The target was a phosphotransferase system HPr family protein, HPr for short, with this sequence: MISINVKVMNQLGIHARTAAKLVRTAAAFKSSINAVKDGKLYDLKNVRGAITLNGKFGDELTIQFDGIDEAEASESINQLFLGGLGES

The starting minibinder had this sequence: DDEEELFRGDPGAYLMFLVSDAVNFMRENGWDIEEFVRYVRRRMSPRQRRLFMRYFRAYVNGEPIPEEIFEEVDPEAPEILRRAFEEFRRRQ

A model of the two together, with the target as the first chain:
């Protein structure tokens, strides 16, 4: 199991289009992938989980990875957040 | 639109998609969000309005998203919103 801390770097935050990018990135991996926000878990392989996360610009999140490819999954998700979820 | 398609099979998630997409478009273009909200509400039933406004306020204010929308959404609400946004854009 791996946990990483990420920051929402893009101005619009996690909205439906950026949530879709999260879901697609997460779907490439076998590991379970969950964001933790305010003590609640959000499944990032599920469009409902990703969109209800509602991360805003400047928010800090913990993301948990558990599975055979957890190292690769954590690196890929970390890079997506560092890149502003593909947005400015 | 690959991103929109991920939401289309789930009316509650699709409503959220359409709200966020419209709000972001209007903010980026300096359009009057309150005028748009009035435009949408005129086309909705009272129940549709309540669910729409709960999500809209939560999204705009950065508040927790009300997950009951997934179970309570009127399946016609997303199409009402989609058409209203198309019409609103044409009149701008």
């Amino acid at each position: 199991m791996i946990s990483i801390n990420v920051k929402v770097m893009n101005q619009l935050g996690i909205h439906a289009r950026t949530a879709a990018k999260l879901v697609r990135t997460a779907a490439a991996f076998k590991s379970s992938i969950n964001a933790v926000k305010d003590g609640k878990l959000y499944d990032l392989k599920n469009v409902r989980g990703a969109i209800t996360l509602n991360g805003k610009f400047g928010d800090e999140l913990t993301i948990q990875f558990d599975g055979i490819d957890e190292a690769e999954a954590s690196e890929s998700i970390n890079q997506l957040f560092l890149g502003g979820l593909g947005e400015s | 639109d690959d991103e929109e398609e991920l939401f289309r099979g789930d009316p509650g998630a699709y409503l959220m998609f359409l709200v966020s997409d419209a709000v972001n478009f209007m903010r980026e273009n300096g359009w009057d969000i309150e005028e748009f909200v009035r435009y949408v509400r005129r086309r909705m039933s009272p129940r549709q309005r309540r669910l729409f406004m709960r999500y809209f306020r939560a999204y705009v204010n950065g508040e927790p998203i009300p997950e009951e929308i997934f179970e309570e959404v009127d399946p016609e609400a997303p199409e009402i919103l989609r058409r209203a946004f198309e019409e609103f854009r044409r009149r701008q």

All structures, and all gains or losses in binding, were computed rather than measured.

The first design made the binder edits D1E and F17M, and its predicted binding was weaker. In the binder's opening loop, D1 had formed a salt bridge with target R17, whereas glutamate found no steady partner. In helix 2, F17 had rested against target A16 and R17, and methionine kept only A16. Both edits gave up contact with the same arginine, a plausible reason for the drop. The start remained the incumbent, the design on which the next edits were made.

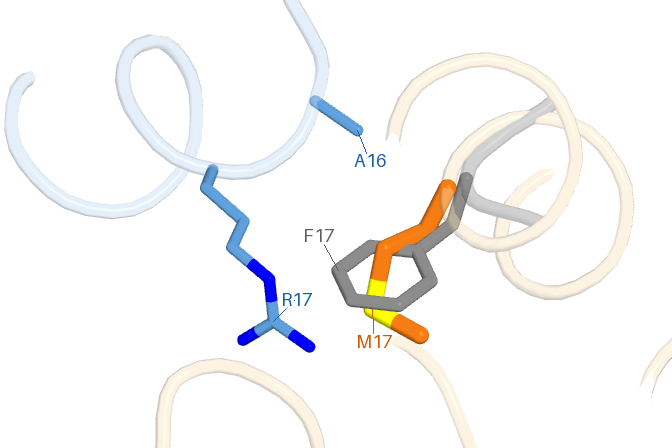
F17M beside target A16 and R17, with the old side chain gray, the new one orange and the target's residues blue. In every panel, a dashed line is a polar contact in that particular model; the description keeps to bonds found in a majority of the models.

Next came D1Q, E67S and F70E, a design predicted to bind more weakly. Neutral Q1 only grazed target R17. In helix 5, serine lost the salt bridge from E67 to target K40, and glutamate lost the packing of F70 against target R48 and T52. Charge pairing and nonpolar contact went together, so their costs could not be separated.

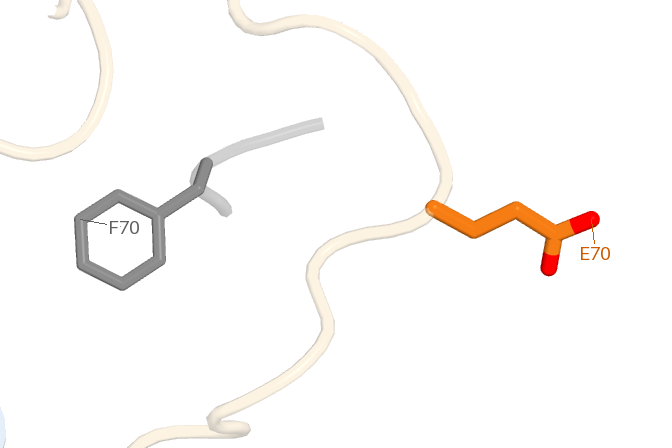
F70E, with the old binder laid onto the new pose and no target residue near enough to draw.

With D10E and Y59F, predicted binding was greatly reduced. The local contacts did not explain it: loop residue E10 still paired with target R48, and F59 in helix 4 kept target H15 while adding L12. The cost may have arisen at the binder's N-terminus, which lost contacts with target R17 and R24.

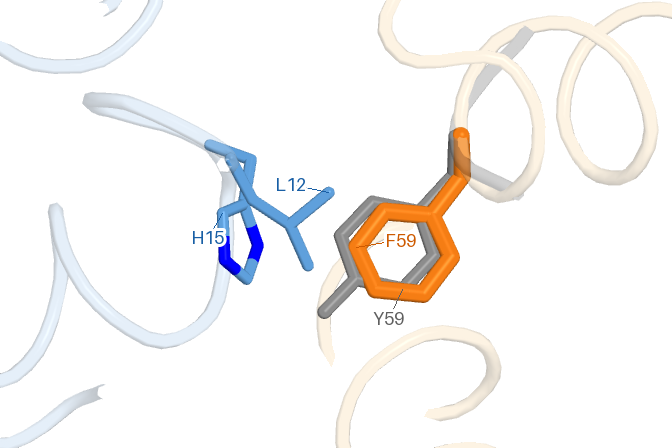
Y59F with target L12 and H15, the old binder laid onto the new pose.

G62T with F70H was predicted to be very damaging. Threonine brought its loop into firmer contact with target K56, but the smaller, more polar ring of H70 held only target R48 and let go of T52. Binder E3, F7 and N24 also shed packing. The starting design was still the incumbent.

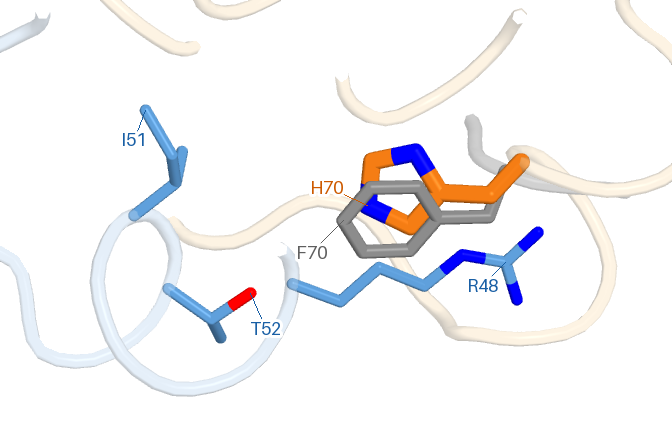
F70H among target R48, I51 and T52.

The design carrying E3D and S20D was predicted to bind more tightly. In helix 1, D3 kept the glutamate's contacts with target R17 and A20 and added a salt bridge to R24. In helix 2, S20 had merely brushed target H15 and A16, while aspartate hydrogen-bonded to that histidine and to the alanine's backbone. A carboxylate is a good acceptor for a backbone NH, so either edit could have helped. Both were carried into the new incumbent.

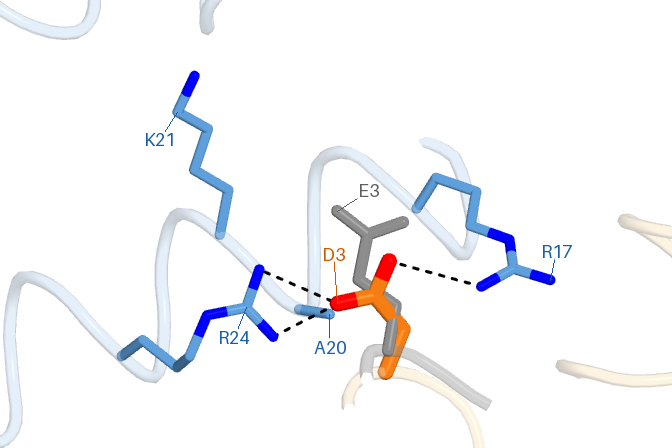
E3D with target R17, A20, K21 and R24.

F7D and D20P followed, and predicted binding was far weaker. F7 in helix 1 had lain against target A20, V47 and I51, and D20 had supplied the hydrogen bonds just described. This design could not be placed reliably on HPr, so its contacts were unknown. Presumably a charge suited the nonpolar patch poorly, and proline, which lacks the carboxylate, may also have distorted helix 2.

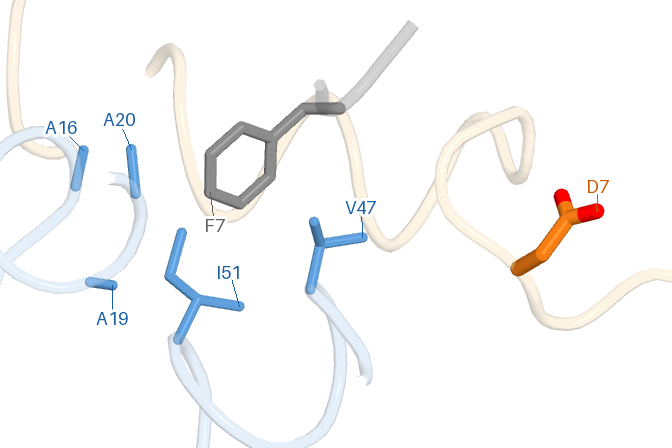
F7D laid onto the earlier design's pose, near target A16, A20, V47 and I51.

The pair D1F and E67D sharply reduced predicted binding. Phenylalanine gave up the salt bridge to target R17 and found nothing steady in exchange, while binder D3 and F17 stopped packing against that arginine. D67 kept its charge but no longer paired with target K40, perhaps because aspartate is one carbon shorter.

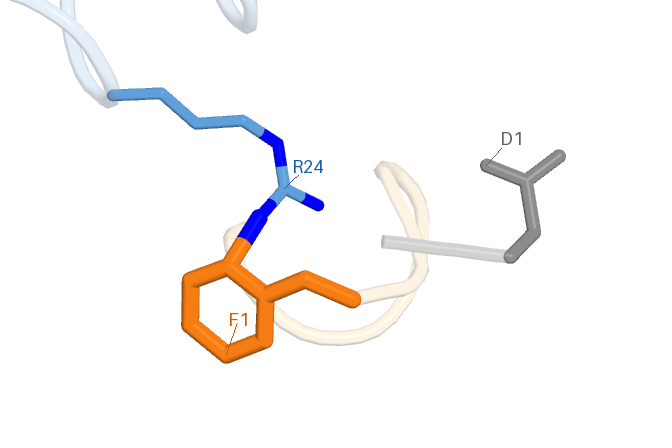
D1F with target R24, the old binder laid onto the new pose.

A design with D1W and L6F was predicted to bind much more weakly. Tryptophan exchanged the salt bridge to target R17 for a glancing touch on R24. In helix 1, L6 had sat against target A20, and the bulkier phenylalanine met V23 instead. Binder D3 also lost its hold on target R17, suggesting that the large rings had unsettled this end of the interface.

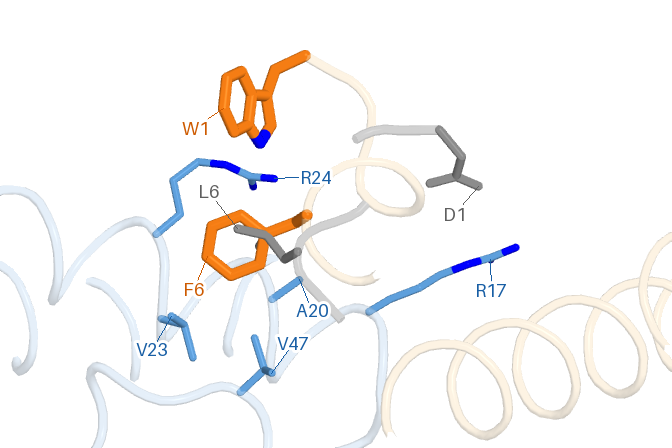
L6F and D1W with target R17, A20, V23, R24 and V47.

For F7V with F70E, predicted binding was reduced. Valine, though nonpolar, seemed too short for the patch F7 had covered: it skimmed target A20 and V47 and missed I51. E70 made a backbone hydrogen bond to target R48, but the ring's packing against R48 and T52 was gone. New contacts elsewhere, including a salt bridge from D3 to target K21, did not make up the difference.

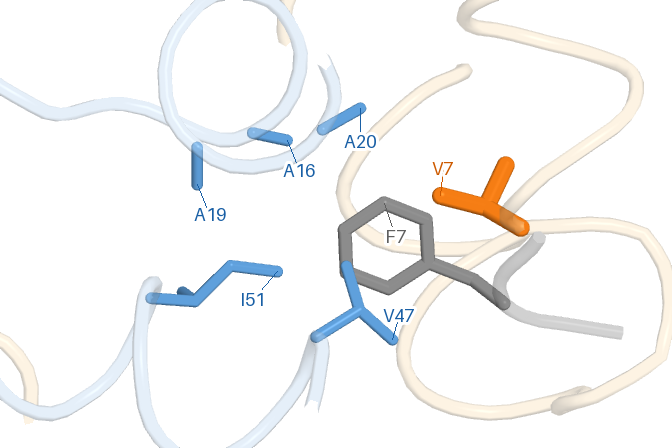
F7V facing target A16, A19, A20, V47 and I51.

Together, D3G, E4Y and F17D were predicted to be severely damaging. D3 had paired with target R17 and R24, E4 had lightly touched that same R17, and binder F17 had covered target A16 and R17. No trustworthy bound arrangement emerged for comparison. Removing both an acid and a ring from around the arginine was a likely cost, and glycine may have loosened helix 1.

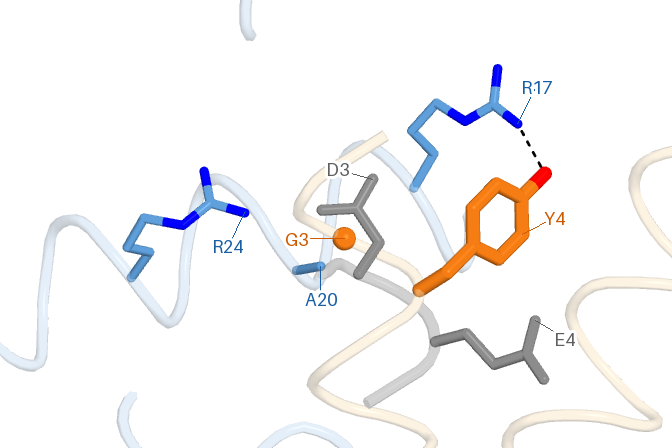
D3G and E4Y with target R17, A20 and R24.

With M16Y and I65V, predicted binding was stronger. In helix 2, methionine had contacted target I51 and T52, whereas tyrosine spread across H15, A16 and I51. Loop position 65 had no steady contact before or after. Binder F7 also shifted from target A20 to A16, and F70 picked up target I51. Fuller aromatic cover of this patch was a reasonable explanation, though neither edit was tested alone. This design became the incumbent.

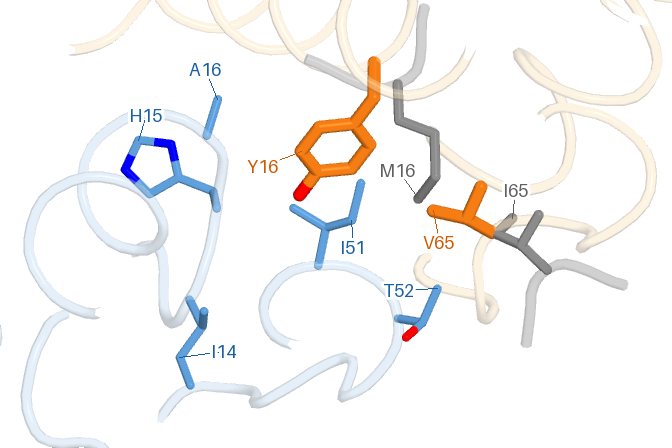
M16Y and I65V with target I14, H15, A16, I51 and T52.

The combination of Y55M, P64A and E71D was predicted to be advantageous. Loop residue A64 settled against target N54, which proline had hardly reached. Position 55 in helix 4 made no steady target contact either way, and D71 in helix 5 preserved the salt bridge to target R48. Binder L6 gained target V47, but hydrogen bonds from N24 to target H15 and from G62 to target K56 disappeared, so the contacts gave no clear explanation. All three edits passed into the new incumbent.

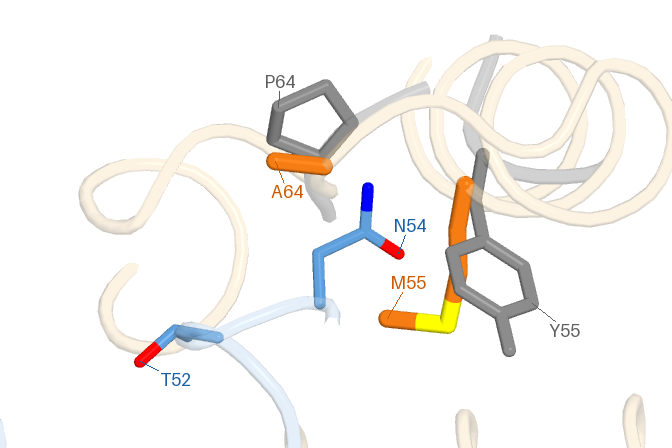
P64A and Y55M with target T52 and N54.

D2S, F7Y and F70Y left predicted binding essentially unchanged. Binder position 2 only brushed target R24 in either form. Y7 kept the packing against target A16, V47 and I51 and added a hydrogen bond to the backbone of A16, while Y70 held target R48 and I51 but lost T52. Both aromatic sites appeared to tolerate a similar ring, and the incumbent stayed.

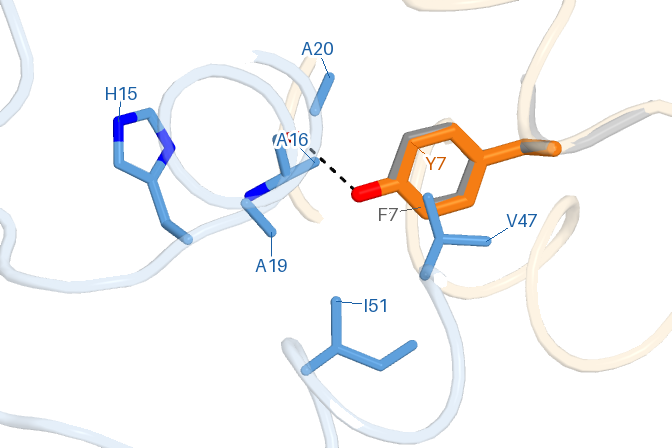
F7Y with target H15, A16, A19, A20, V47 and I51.

Then came D3Y and D10Q, with weaker predicted binding. Tyrosine lay against target R17, A20 and R24, but could not replace the aspartate's salt bridges. Glutamine likewise lost the bridge to target R48 and made only faint contact nearby. Binder D1 and D21 stopped pairing with target R17 too. These arginines seemed to need opposite charges as well as a surface to rest on.

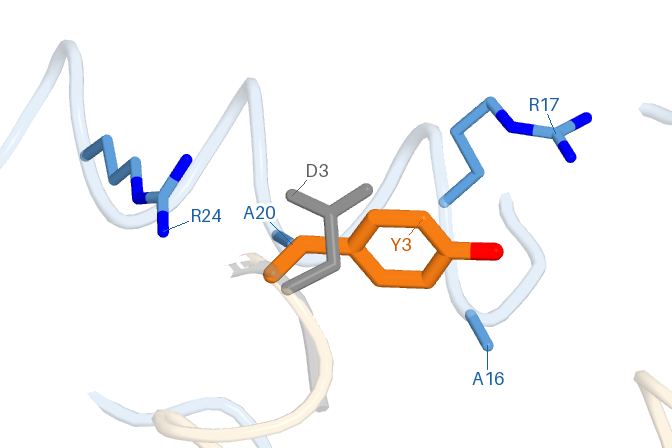
D3Y with target A16, R17, A20 and R24.

When D3Y was combined with A64L, the design was predicted to bind far more weakly. Leucine still contacted target N54, although the backbone hydrogen bond from binder G62 to that residue was lost. Y3 touched target A20 and R24 without salt bridges, and target R17 lost that position, the packing of F17 and the bridge from D21. Tyrosine was the common suspect in these two designs, but it was never isolated.

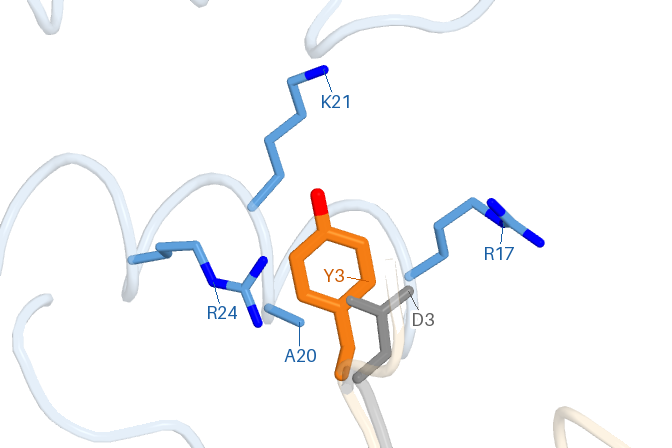
D3Y with target R17, A20, K21 and R24.

Predicted binding was much weaker with F7M and Y16M. M7 still reached target V47 and I51, trading A16 for A20. M16, a return to the starting residue, scarcely met target A16 and I51, where tyrosine had packed. Flexible chains apparently covered this patch less well than the pair of rings.

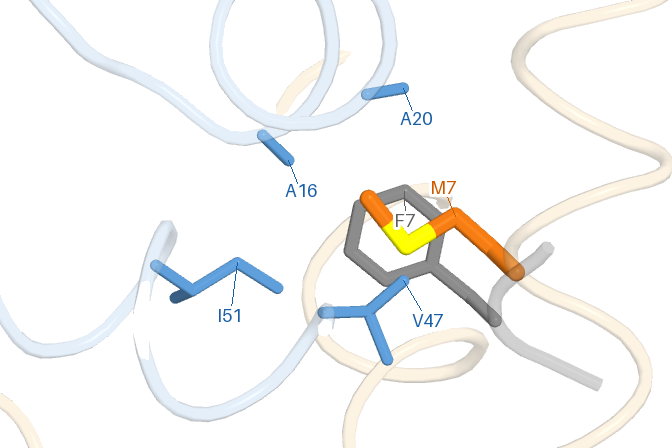
F7M facing target A16, A20, V47 and I51.

The loop edits G62N and V65R were predicted to be highly damaging. Glycine's backbone hydrogen bond to target N54 gave way to a slight touch of asparagine on K56. Valine had grazed target T52, and arginine found no lasting partner. Binder A64 and F70 also lost target N54 and T52, respectively. The loop may have needed a backbone shape that glycine adopts easily, which would also fit the earlier design containing G62T.

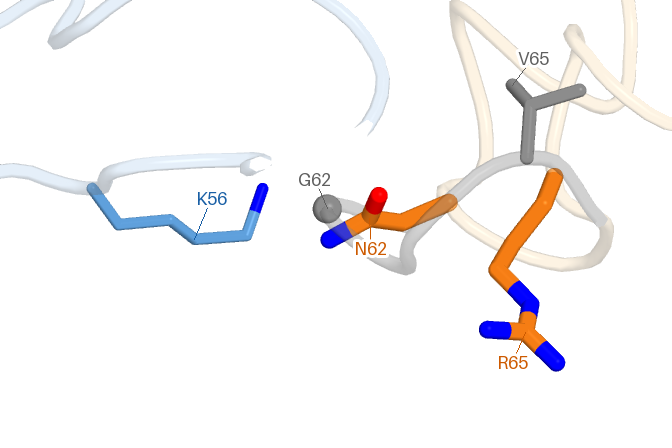
G62N and V65R with target K56.

The best design overall was therefore the incumbent carrying E3D, M16Y, S20D, Y55M, P64A, I65V and E71D. It was predicted to bind far more tightly than the start, with a confidently modelled interface, and had this sequence: DDDEELFRGDPGAYLYFLVDDAVNFMRENGWDIEEFVRYVRRRMSPRQRRLFMRMFRAYVNGEAVPEEIFDEVDPEAPEILRRAFEEFRRRQ

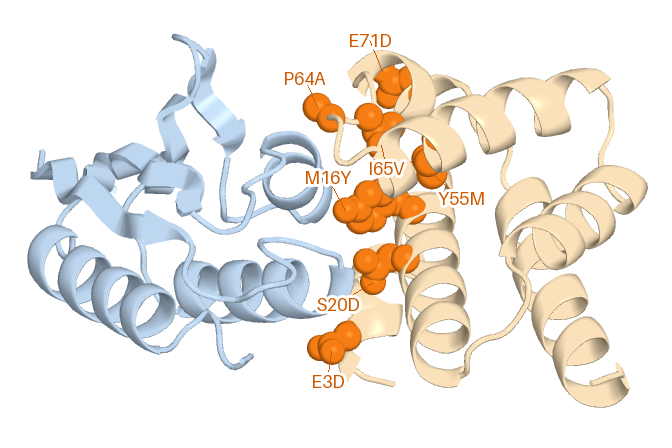
The whole final complex, with the target pale blue, the binder pale orange and side chains that differ from the start as orange spheres.

So what did this target want from a binder? The predictions favored aromatic rings over its nonpolar patch: F7 against target A16, V47 and I51, Y16 against target A16 and I51, F17 against target A16 and R17, and F70 against target R48, I51 and T52, with binder L6 alongside. Tyrosine appeared acceptable at binder positions 7 and 70.

Around that core they favored acids: D1, D3 and D21 for target R17, D3 also for target R24, D10 and D71 for target R48, E67 for target K40, and D20 to hydrogen-bond with target H15. Small loop residues, G62 and A64, suited the surface at target N54.

Because edits always came in groups, the preference at any one position remained an inference. With that caution, the predictions argued against removing those acids, assuming that aspartate and glutamate were interchangeable, replacing the rings with small, flexible or charged side chains, and crowding the binder's N-terminus or the loop around G62.